Student: The target is a plasmid stabilization system protein from Planctomycetota: MNYQVRVLAKARRDLESILRYIALKSPAGAARLLGRFQAEMKRLEREPYASAVAPEADEVGEEVRHALFRTRAGRTYRAIFVIVGEEVRILRVRGSGQPPVRDWELKE

The starting nanobody, numbered sequentially, is: QVQLQESGGGLVQAGGSLRLSCAASGNTISNFVIGWYRQAPGKEREFVAAIDNIGITVYADSVKGRFTISRDNAKNTVYLQMNSLKPEDTAVYYCASIYDGYWGQGTQVTVSS

Modelled complex:
């Protein structure tokens, strides 16, 4: 069964900000991270439940999960998502080590 | 399996324009990140530009403002519009899928002064 992955507006903006920051030093590195993000989105099309429940789930009271991605030399990032029917909705993207995303930050 | 084929290279005068195409076959690339790279004789391959499935783009500093990457998923094709070409843009240009590392065969771009 394949899921339809949708990157929502806040997650797109999060990712764009991360890539812009990386591209200041390494446009090639930003492109590699973008490729890793897309590879993880392809995995979520097939196996979204293989991703662990995210720490955010406790506050939100919902099954929020996160998928990890990184380049070899780079920081690890988290794509925070929910599964709704046959859709995987990517809500936010954060660097690892940042505080859990708050309930109101996951809306929309 | 995805096969990538570049086209649109050629000889052009400095200041001119070319549009490169990267046509994919074997499977859709609508959810792939596609990049352009180039290699001049005696130099290492360098990153030029990339585009993802939702339109996020990244450009090397040396081409920013002159080159535009775009995609047409209905045609399973990614484009590189190259304007204001300079002799230092002379290279073999390759398209690639960043995810699985598929590469095209390359197309020569030569910019004469």

Tutor: All structures and binding outcomes here come from computational prediction rather than measurement.

Student: The binder's V33, in CDR1, rests against target L34, G35 and Q38. Does V33->T strengthen binding?

Tutor: No, predicted binding gets weaker. Threonine keeps L34 and G35 but loses Q38, so its hydroxyl apparently gives up packing without finding a partner here.

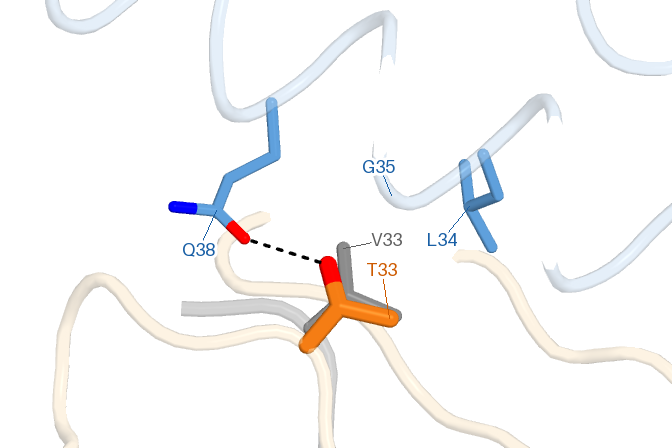
V33->T beside target L34, G35 and Q38, with the old side chain gray, the new one orange and target residues blue. Dashes in these pictures mark polar contacts in a single prediction; some don't hold up in repeat predictions, and the text doesn't count them.

Student: I56, in CDR2, lies against target R12, L15, E16 and L34. Does the I56->E candidate bind less well than the reference, our best design so far?

Tutor: Yes, far less well in the model. The pose changes and glutamate finds no lasting contact. A charge probably suits the leucines poorly, and E16 may repel it.

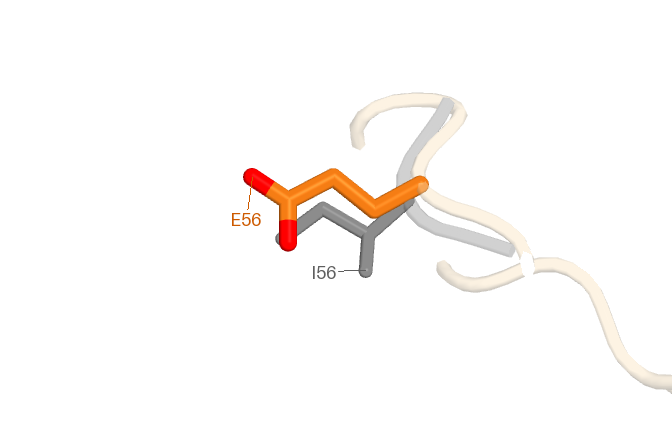
I56->E, with the old binder laid onto the new pose and no target residues drawn.

Student: V33 touches target L34, G35 and Q38, while CDR2's V58 touches P27 and A30. Is V33->Y/V58->I tighter or looser?

Tutor: Much looser, by prediction, with no reliable pose. Both side chains grow and may crowd the target helix, but either could be responsible.

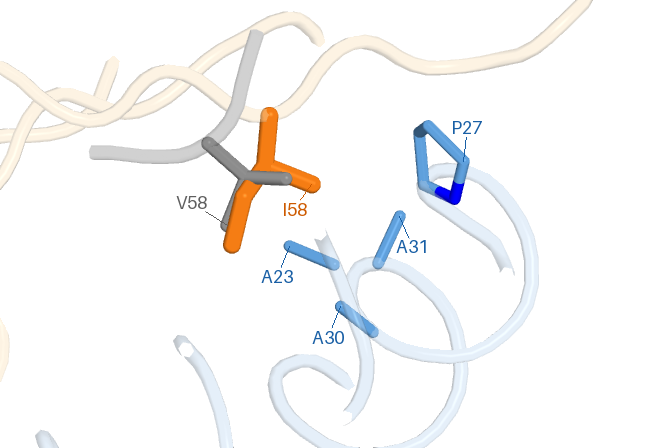
V58->I near target A23, P27, A30 and A31.

Student: How would you rate I56->H/I98->L? I56 sits by the target's leucines, and I98, in CDR3, meets target A31.

Tutor: Strongly negative for affinity, most likely. The model cannot place this binder with confidence. A polar ring may suit the leucines badly, though the reshaped side chain at 98 could also matter.

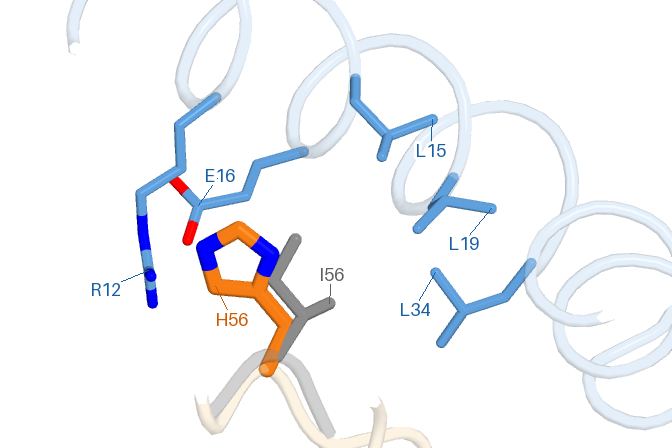
I56->H laid onto the earlier pose, near target R12, L15, E16, L19 and L34.

Student: CDR2's I54 touches target V7 and makes a backbone hydrogen bond to R12, while CDR3's Y99 touches A39. Does I54->W/Y99->V strengthen the hold?

Tutor: Yes, predicted binding strengthens, making this the reference. Tryptophan keeps those contacts and adds target F37, Q38 and M41, while valine settles against R32 and G35. In CDR1, S30 and F32 replace N31 in making backbone hydrogen bonds to target Q38, and N31 bonds to K42. The large ring plausibly fills a hydrophobic patch, although the mutations cannot be credited separately.

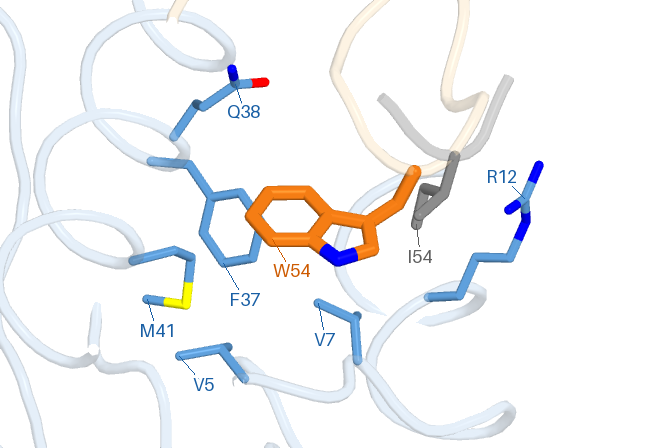
I54->W among target V5, V7, R12, F37, Q38 and M41.

Student: F32 now has that bond to target Q38, and V33 still touches L34, G35 and Q38. Does F32->T/V33->Y bind less well?

Tutor: Yes, far less well by prediction, and no dependable pose emerges. Both candidates with tyrosine at 33 fare this way, suggesting limited room, though it never comes alone.

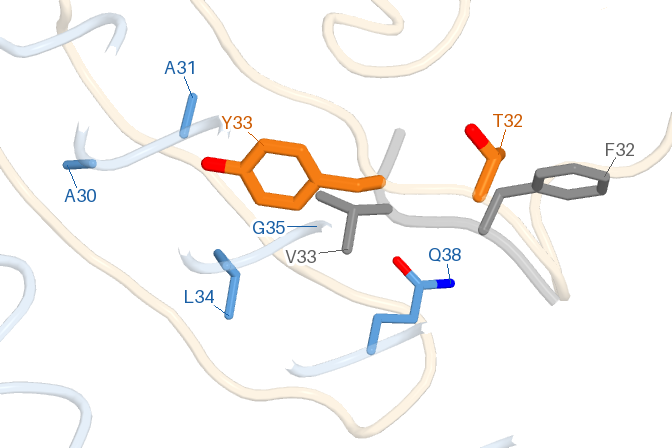
F32->T/V33->Y near target A30, A31, L34, G35 and Q38.

Student: In the reference, I98 contacts target A31 and R32. Is I98->V tighter or looser?

Tutor: Tighter in the model, so it is carried forward. Valine touches the same residues, leaving the gain unexplained by contacts. Perhaps the shorter side chain fits the helix more comfortably.

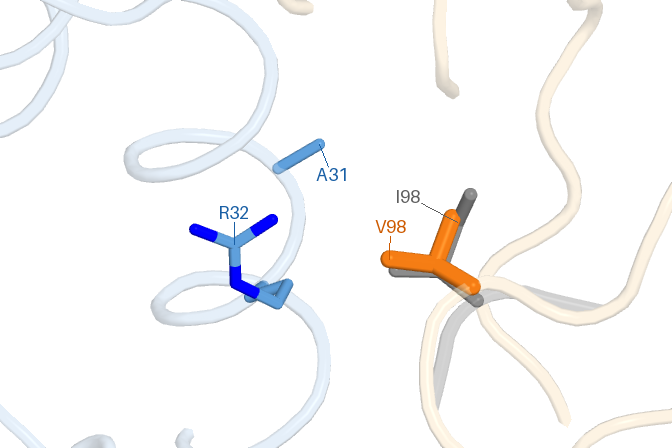
I98->V beside target A31 and R32.

Student: How does V33->T/G55->D rate? V33 still meets target L34, G35 and Q38, and CDR2's G55 only grazes R12.

Tutor: Positive for affinity, most likely, and it becomes the reference. T33 keeps L34 and G35 and now hydrogen-bonds to Q38, while D55 makes a backbone hydrogen bond to R12. Threonine was unfavorable earlier, so either the altered surroundings let its hydroxyl find a partner, or D55 outweighs its cost.

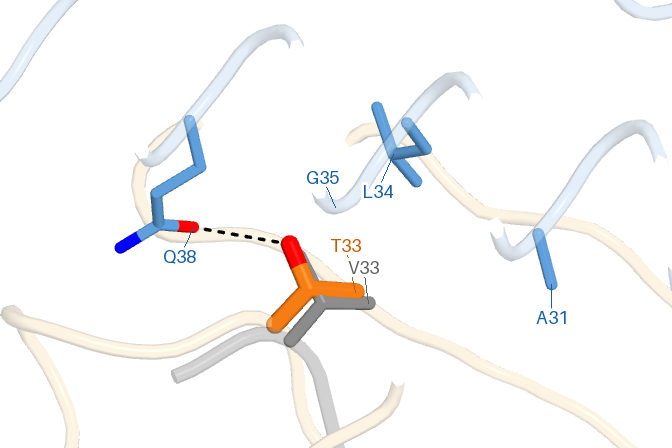
V33->T near target A31, L34, G35 and Q38.

Student: N31 leans on and hydrogen-bonds to target K42, and V98 touches A31 and R32. Does N31->T/V98->S strengthen binding?

Tutor: No, computed binding gets much weaker. T31 only brushes Q38 and K42, and S98 has no stable contact. The binder's V58 also loses target P27, and V99 loses R32 and R36. Threonine may be too short to bond to the lysine, and serine too small and polar to pack.

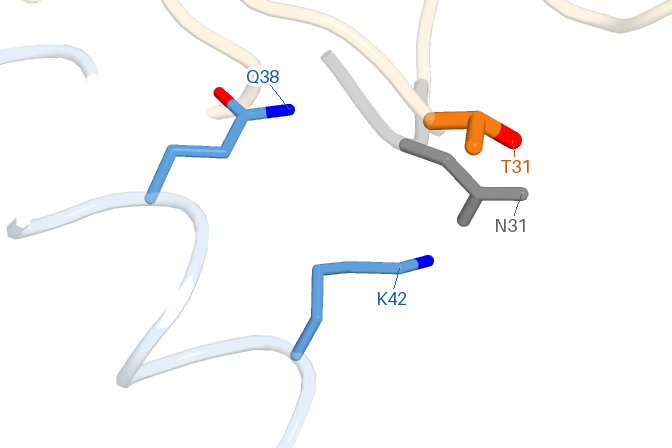
N31->T beside target Q38 and K42.

Student: CDR2's D52 rests on target L34, and I56 now touches R12 and L34. Does D52->E/I56->V bind less well?

Tutor: Yes, less well in the prediction. E52 adds target Q38 and V56 adds L15, so the contacts do not explain the decline. Touching more residues need not mean fitting better.

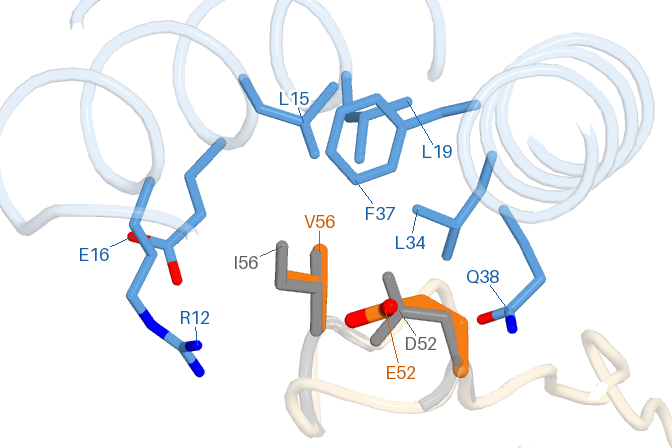
D52->E/I56->V near target R12, L15, E16, L19, L34, F37 and Q38.

Student: T33 touches target L34 and G35 and bonds to Q38, while V99 lies along R32, G35 and R36. Is T33->Q/V99->W tighter or looser?

Tutor: Predicted to be far looser. Q33 trades its contacts for a hydrogen bond to the target's A31 backbone, and W99 swaps R32 for A39. Despite some new packing in CDR2, S30 loses its bond to target Q38 and W54 loses F37. The added bulk probably disturbs the fit along the helix.

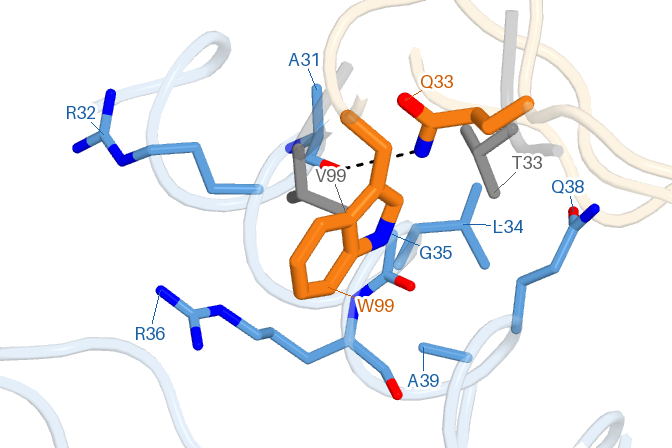
T33->Q/V99->W near target A31, R32, L34, G35, R36, Q38 and A39.

Student: W54 covers target V5, V7, F37, Q38 and M41, with a backbone bond to R12. How does W54->F rate?

Tutor: Null for affinity, most likely, so tryptophan stays. Phenylalanine keeps everything except Q38, which the binder's D52 picks up. Either aromatic ring seems able to cover this hydrophobic patch.

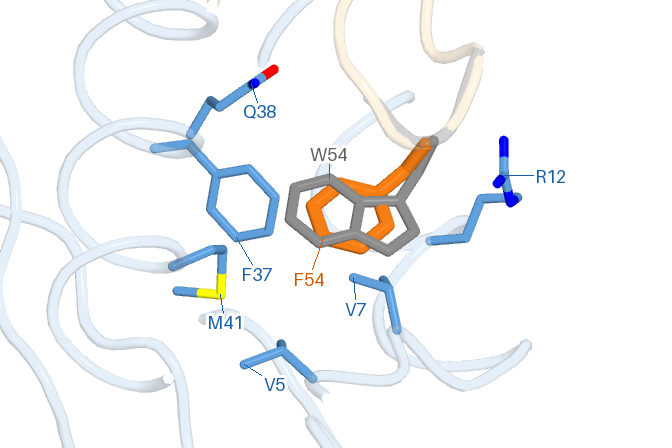
W54->F among target V5, V7, R12, F37, Q38 and M41.

Student: S30 has a backbone hydrogen bond to target Q38, and Y59, in CDR2, skims P27. Does S30->G/Y59->R strengthen binding?

Tutor: No, predicted binding stays roughly where it was, and the reference stands. Glycine keeps the bond, and arginine also just skims P27. Neither side chain appears to do much at the interface.

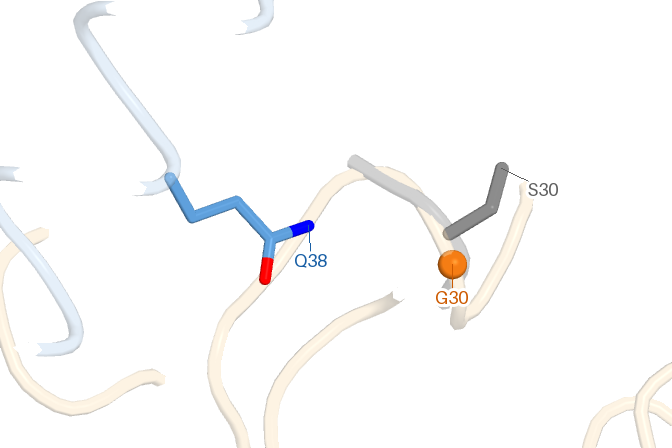
S30->G beside target Q38.

Student: D52 rests on target L34. Does D52->Y bind less well?

Tutor: Yes, much less well in the model. Tyrosine touches A30, A31 and L34 and hydrogen-bonds to the P27 backbone, but the pose shifts. New contacts form elsewhere, while CDR1's S30 loses its bond to target Q38 and N31 loses K42. The ring probably fits only by displacing the binder.

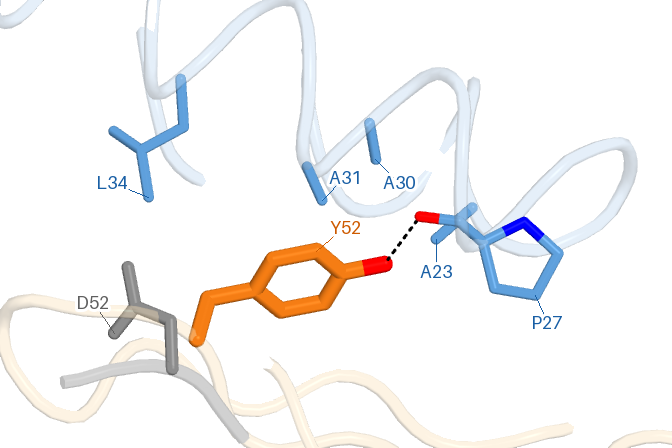
D52->Y near target A23, P27, A30, A31 and L34, with the old binder laid onto the new pose.

Student: A50, at the start of CDR2, hardly reaches target A31, and I56 touches R12 and L34. Is A50->G/I56->K tighter or looser?

Tutor: Far looser by prediction, with no trustworthy pose. Lysine would put a charge near the target's leucines and R12, consistent with the trouble other polar residues have at 56. Glycine might also destabilize the binder's strand.

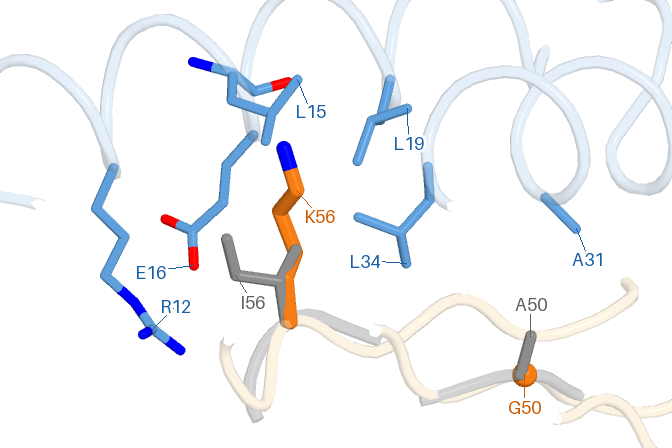
A50->G/I56->K laid onto the earlier pose, near target R12, L15, E16, L19, A31 and L34.

Student: CDR2's N53 makes a backbone hydrogen bond to target Q38. How does N53->D rate?

Tutor: Null for affinity, most likely, so it is not kept. Aspartate retains the bond and forms a salt bridge with target K42, which also gains a backbone bond from S30. However, the binder's N31 loses K42, and D53 sits near the target's negative E45. These effects may cancel.

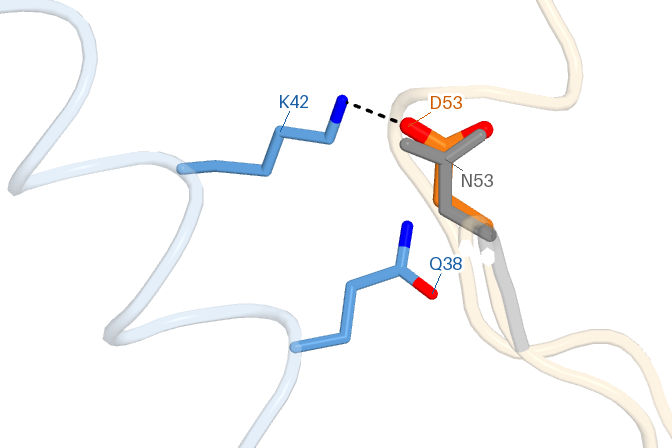
N53->D beside target Q38 and K42.

Student: Which design is best overall?

Tutor: The one carrying V33->T/I54->W/G55->D/I98->V/Y99->V. It has a confidently modelled interface and is predicted to bind far better than the start: QVQLQESGGGLVQAGGSLRLSCAASGNTISNFTIGWYRQAPGKEREFVAAIDNWDITVYADSVKGRFTISRDNAKNTVYLQMNSLKPEDTAVYYCASVVDGYWGQGTQVTVSS

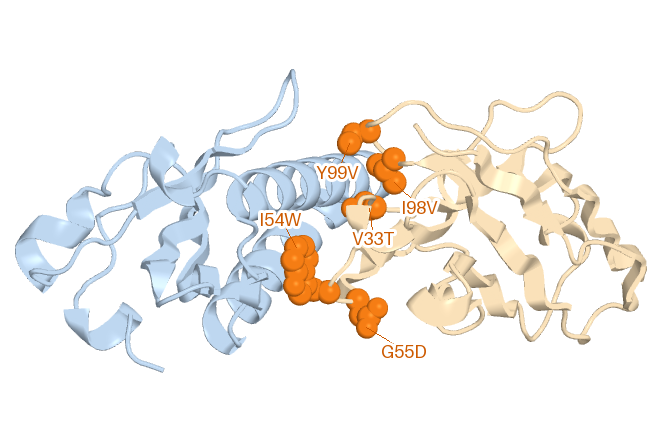
The final complex, with the target pale blue, the binder pale orange and the mutated side chains as orange spheres.

Student: What does this target want from a binder?

Tutor: The predictions favor an aromatic at binder position 54, over target V5, V7, F37 and M41, and isoleucine at 56, against R12 and L34. They favor compact side chains along the helix: threonine at 33 when accompanied by W54 and D55, aspartate at 52, and valines at 58, 98 and 99. Framework F47 stays against target P27, A28 and A31 in both the starting and final designs.

Hydrogen bonds complete the modelled interface, from binder 30, 32, 33 and 53 to target Q38, from N31 to K42, and from 54 and 55 to R12. The predictions argue against charged or polar residues at 56, bulk at 33 or 52, and new contacts that cost CDR1 its hold on Q38 and K42. Preferences drawn from paired mutations remain tentative.